Biochemist: The target is the type IV pilus assembly protein PilZ from Gammaproteobacteria: MSDLSIAGQSGIVRFDVPNNRALYEAYMPFIRNGGLFVGQPHLLDKHFDLGAEVFLLLHLKEQDERVTVAGRVAWVSLPGTQRPPGIGIQFAEPDAMQIQQRIETLLAGQLESDRPTHTL

The starting minibinder is: MTAAEVLRLMRAEGPRGRRLVRKLYRVARNHPPEEGADRVRTGTYLMLRTHKPELPEAEIRRLTELVVAAVMAAQ

Predicted complex (target, then binder):
């Protein structure tokens, strides 16, 4: 299965975020370093372990912004619950501060909202 | 650690942590009990796992269930 280039099945996660509502629903401000929940069921087929290192290829479509963010798998959401299946990715240093600040700027005024997200 | 100590740890993280605790109680109140408990579990687990990675997984899950029980009992 894996050589160095195939580490991507365990190491690269693409997330195309269509708008700031989707960004809000994915964002996990309460975990250390912040993170995003990527609600894509096919990611479960890759069998990511908790703590696995990933590169998140983030496309913020409303802003036409592409960012690569280092992260670690912090949570795996399985099918059969009321929450979408997918994985939660904790941002890693050194990228964490910059991406947290960017997301919180984009979501300014929404972080106090009681609207549900995919994780809370 | 106890449920109260975990909740205190969350608040001590600053504004994001205080918001987390507020939201745990709100999701418990604003959703059917089964869904509310599941949301409280997810938020608590993620906080502990990322802020206290040195704790064994079994301890994180044990503390998480204590917090779920405490938050849900307050409803």

All structures and binding effects here are predictions, not measurements.

Does R19Q/L46V in the binder weaken or strengthen predicted binding?

Structural biologist: It weakens it. In helix 2, Q19 trades a salt bridge with target E112 for a hydrogen bond to the backbone of target L111. In helix 3, the shorter V46 keeps target F30, I31 and W75 but loses A74 and T119. Either swap could be responsible. The start remains our working design.

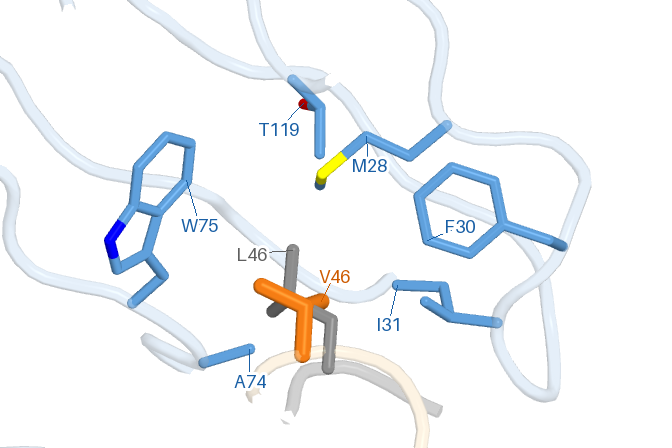
L46V near target F30, I31 and W75, with the old side chain gray, the new one orange and target residues blue. Only one of the repeated predictions is pictured each time, with dashes for its possible hydrogen bonds; the description keeps to bonds found in a majority of the models.

Biochemist: Is predicted binding better after G43R?

Structural biologist: No, it's worse. This helix 3 glycine only grazes target F30, T119 and L120. Arginine reaches F30 and the L120 backbone, but binder K23, V27 and R39 lose their packing against L120, suggesting crowding.

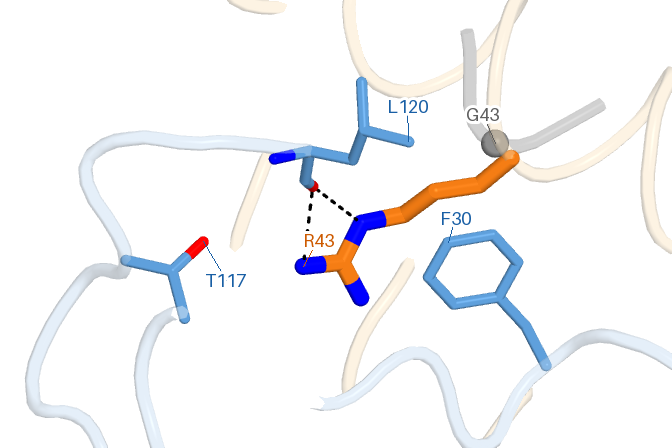
G43R with target F30, T117 and L120.

Biochemist: Does R16G outperform the working design?

Structural biologist: No, they're predicted to perform alike. Glycine gives up helix 2's salt bridge to target E104, so that pairing seems dispensable here. We keep R16.

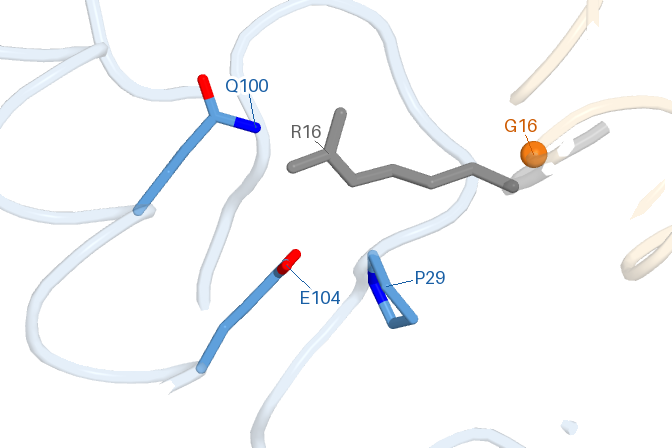
R16G with target P29, Q100 and E104.

Biochemist: Briefly, G43V and binding?

Structural biologist: It's predicted to impair it. Valine meets target F30 and L120, but binder R39 loses its packing against target R83 and L120, and binder T42 leaves target T119. Even a small branched side chain may displace its neighbours.

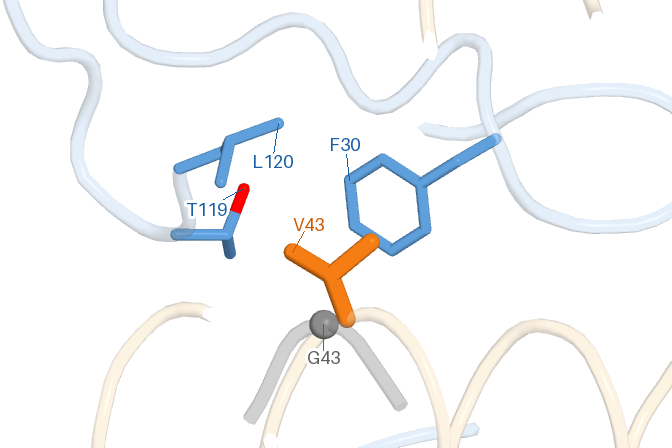
G43V with target F30, T119 and L120.

Biochemist: Gain, loss or no change from G43V/R49Y?

Structural biologist: A large predicted loss. V43 again meets target F30 and L120, while Y49, in helix 3, leaves target L50 for A74 and a hydrogen bond with R72. Binder R19 also loses its salt bridge. Valine alone costs less, so tyrosine probably adds to the damage.

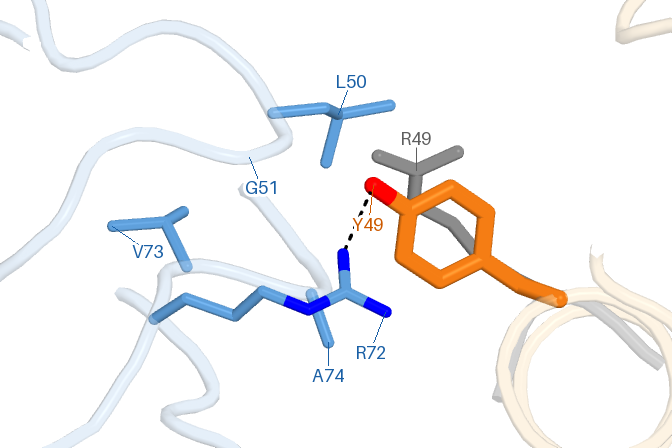
R49Y with target L50, R72 and A74.

Biochemist: Does K23Y/L24I weaken or strengthen binding?

Structural biologist: It greatly weakens it in the model. In helix 2, K23 hydrogen-bonds to target Y24 and the R115 backbone; tyrosine bonds to S113 and D114 instead. Binder I24 loses leucine's faint contact with target L120. The ring may fit poorly, but neither swap is isolated.

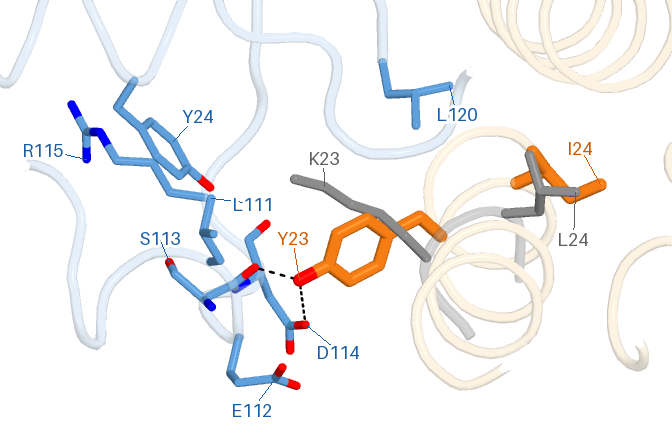
K23Y/L24I with target Y24, S113, D114, R115 and L120.

Biochemist: Is binding better after R39N?

Structural biologist: It's predicted to be worse. R39, in helix 3, sits near the like-charged target R83, yet nestles against it and L120 and hydrogen-bonds to the T117 and L120 backbones. Asparagine offers only a hydrogen bond to R83. Reach apparently matters more than relieving repulsion.

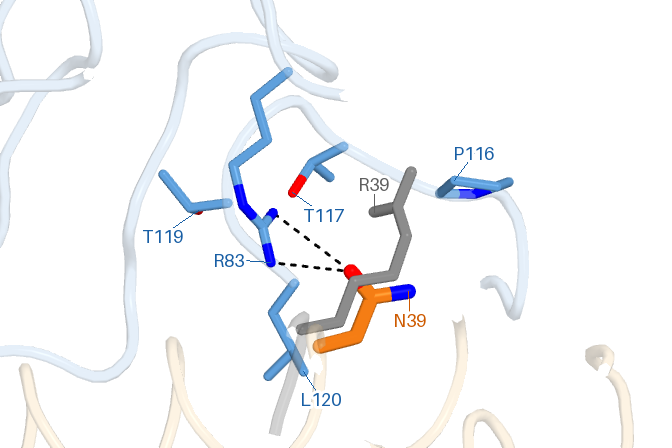
R39N with target R83, T117 and L120.

Biochemist: Does R26Q outperform the working design?

Structural biologist: No, the predictions are about level. This helix 2 position loses its salt bridge with target D114, but glutamine rests against that residue and hydrogen-bonds to its backbone, which may compensate. R26 stays.

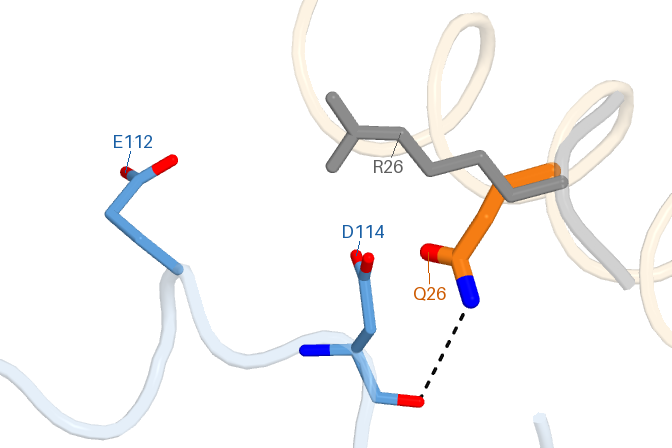
R26Q with target E112 and D114.

Biochemist: What does R39H do to binding?

Structural biologist: It impairs it in the prediction. Like asparagine, histidine hydrogen-bonds to target R83 but cannot replace arginine's links to T117 and L120 in the target's tail.

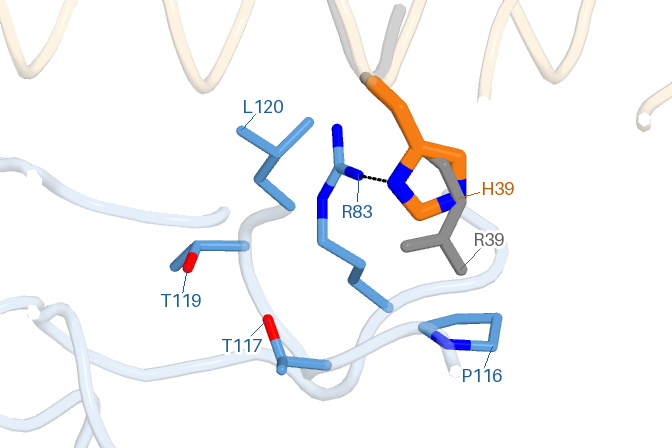
R39H with target R83, T117 and L120.

Biochemist: Gain, loss or no change from T50Q?

Structural biologist: A large computed loss. T50, in helix 3, fits against target I31, R32 and Q90. Glutamine retains I31, with hydrogen bonds involving R32 and Q90, but loses the close packing against both. Binder L46 also leaves target A74. A compact residue seems to fit best.

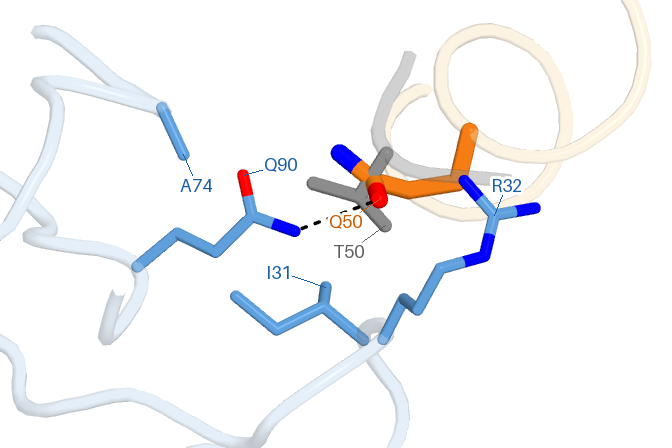
T50Q with target I31, R32, A74 and Q90.

Biochemist: Does L24F/T42V weaken or strengthen binding?

Structural biologist: Neither; predicted binding is steady. F24 makes firmer contact with target L120. In helix 3, V42 preserves threonine's packing against target W75, R83 and T119 without its hydrogen bond to R83. Shape may matter more than the hydroxyl, although the swaps could offset each other. Neither is kept.

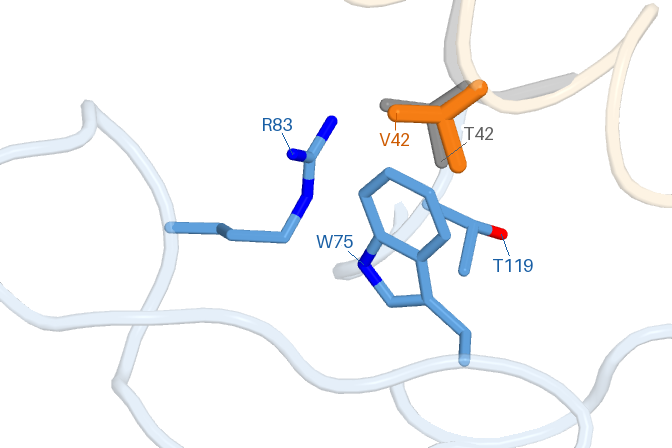
T42V with target W75, R83 and T119.

Biochemist: Is binding better after T42Q/L46N?

Structural biologist: No, it's predicted to be far worse. Q42 retains only target R83, and N46 only target W75, abandoning F30, I31, A74 and T119. Polar amides probably suit this largely hydrophobic patch poorly, though their shares of the loss are unknown.

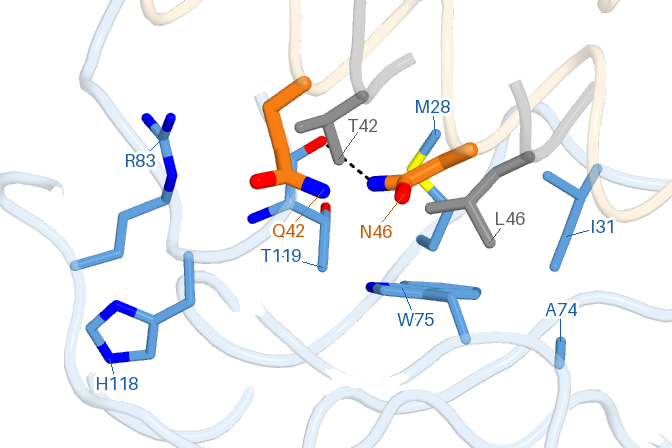
T42Q/L46N with target I31, A74, W75, R83 and T119.

Biochemist: Does the R16S/G43E mutant outperform the working design?

Structural biologist: It underperforms badly in the model. S16 loses the bridge to target E104 and merely brushes P29 and F30. E43 hydrogen-bonds to target T119, which binder T42 and L46 no longer touch, and puts a charge against hydrophobic F30 and L120. Since glycine is tolerated at 16, I suspect the glutamate.

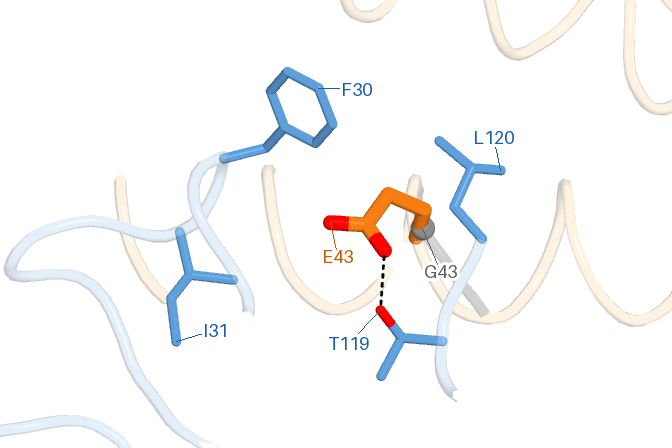
G43E with target F30, T119 and L120.

Biochemist: Briefly, P15R/G43A and binding?

Structural biologist: The pair improves predicted binding and is carried into the working design. A43 settles against target F30 and L120, and binder L24 now engages L120, although binder T42 and L46 lose target T119. A methyl may be all this space comfortably holds. Position 15, in helix 2, has no stable target contact before or after, but arginine could affect the helix, so alanine cannot take sole credit.

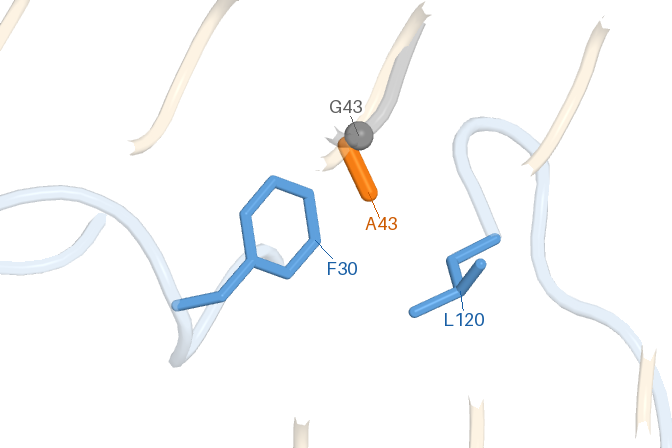
G43A with target F30 and L120.

Biochemist: Gain, loss or no change from L55F/L66R?

Structural biologist: No appreciable change is predicted. Position 55 lies in a loop and 66 in helix 4, and neither holds a target contact before or after. We keep both leucines.

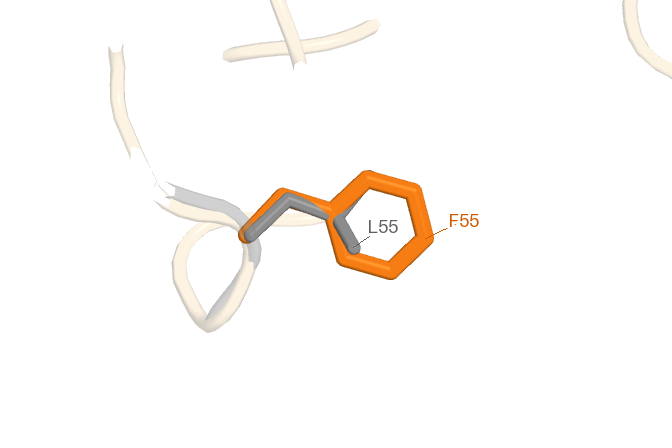
L55F, with no target residue close enough to be drawn.

Biochemist: Does H31S/R39K weaken or strengthen binding?

Structural biologist: It weakens predicted binding. Binder H31, in a loop, leans on target P116, a contact serine loses. K39 keeps the charge but drops the hydrogen bond to the target's T117 backbone, only skimming R83, T119 and L120. Charge alone may not replace arginine, though either swap could contribute.

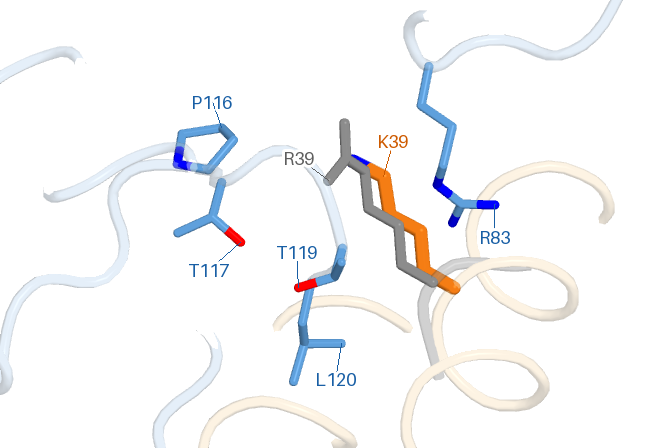
R39K with target R83, T117, T119 and L120.

Biochemist: Is binding better after L24M?

Structural biologist: Better, yes, by prediction, and M24 joins the working design. Both side chains touch target L120, so that contact alone doesn't explain it. Flexible methionine may let neighbours settle: binder R16, K23 and R39 gain packing against target P29, D114 and R83, respectively.

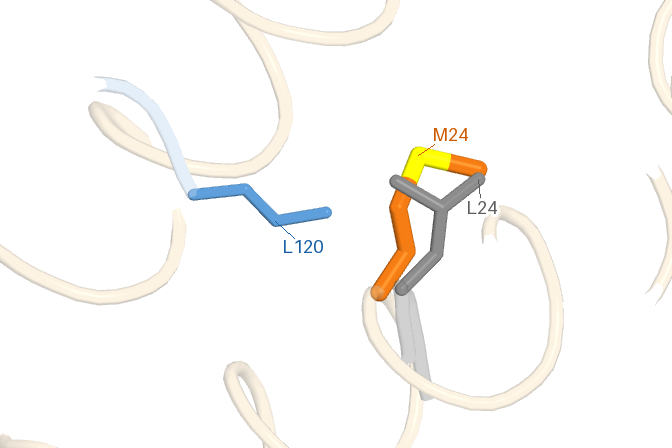
L24M with target L120.

Biochemist: Does K23N/E35Y outperform the working design?

Structural biologist: No, it's predicted to fall far behind. N23 keeps target L120 but loses D114 and the hydrogen bonds to Y24 and the R115 backbone. Y35, in helix 3, touches target Q82 just as glutamate does. Losing lysine's reach is a plausible cause, but it isn't isolated.

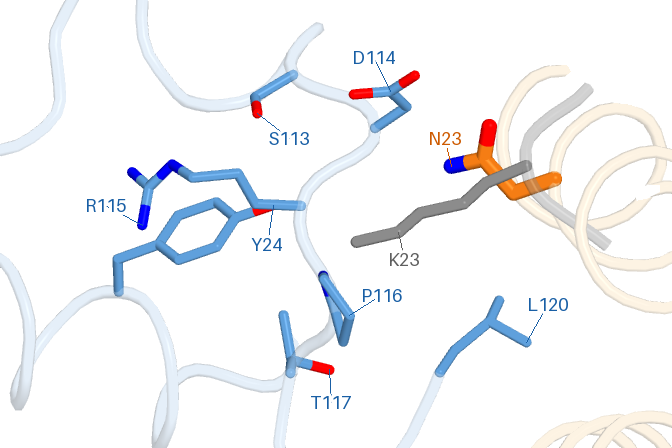
K23N with target Y24, D114, R115 and L120.

Biochemist: And R16L's effect on binding?

Structural biologist: It's predicted to impair it severely. Leucine keeps target P29 and gains L111, but loses Q100 and the E104 salt bridge, while binder R19 leaves L111. Glycine loses that bridge harmlessly in the starting design, so leucine may be intruding on R19, or R16 may matter more in this background.

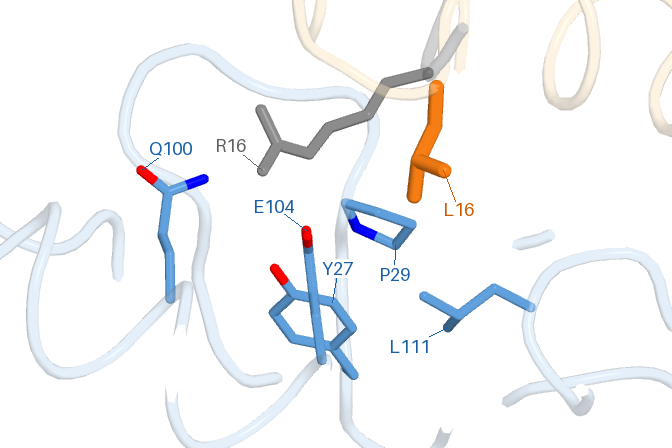
R16L with target P29, Q100, E104 and L111.

Biochemist: Which design comes out best overall?

Structural biologist: The P15R/L24M/G43A mutant, with better predicted binding than the start and a confidently modelled interface: MTAAEVLRLMRAEGRRGRRLVRKMYRVARNHPPEEGADRVRTATYLMLRTHKPELPEAEIRRLTELVVAAVMAAQ

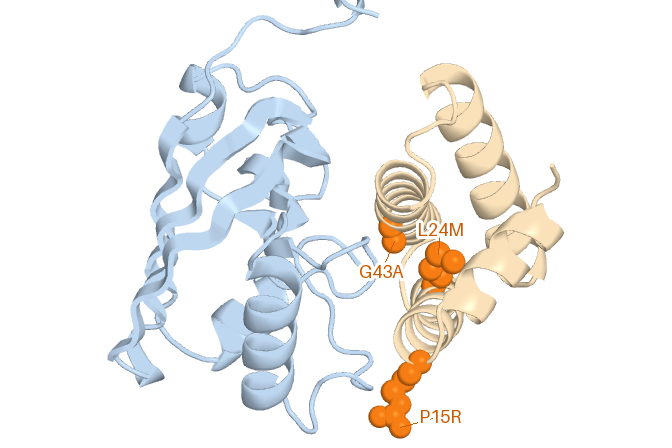
The final complex, with the target pale blue, the binder pale orange and side chains that differ from the start as orange spheres.

Biochemist: So what does this target want from a binder?

Structural biologist: The predictions favor a snug helix 3 against target F30, I31, A74 and W75. That means compact threonine or perhaps valine at binder position 42, alanine at 43 and leucine at 46. Binder Y45 covers target W75, while T50 and H51 hydrogen-bond to the backbone around target R32. Binder R39 spans target R83 and the tail, and binder D38 pairs with R83.

In helix 2, they favor flexible, hydrophobic M24 against target L120, and long, basic R16, R19 and K23 reaching target E104, E112 and Y24, respectively. Position 26 also tolerates glutamine.

They argue against anything larger than alanine at 43, glutamine at 50, leucine at 16, shorter residues at 39, and polar amides at 42 and 46 together. Added contacts seem to help only when the neighbouring side chains still fit.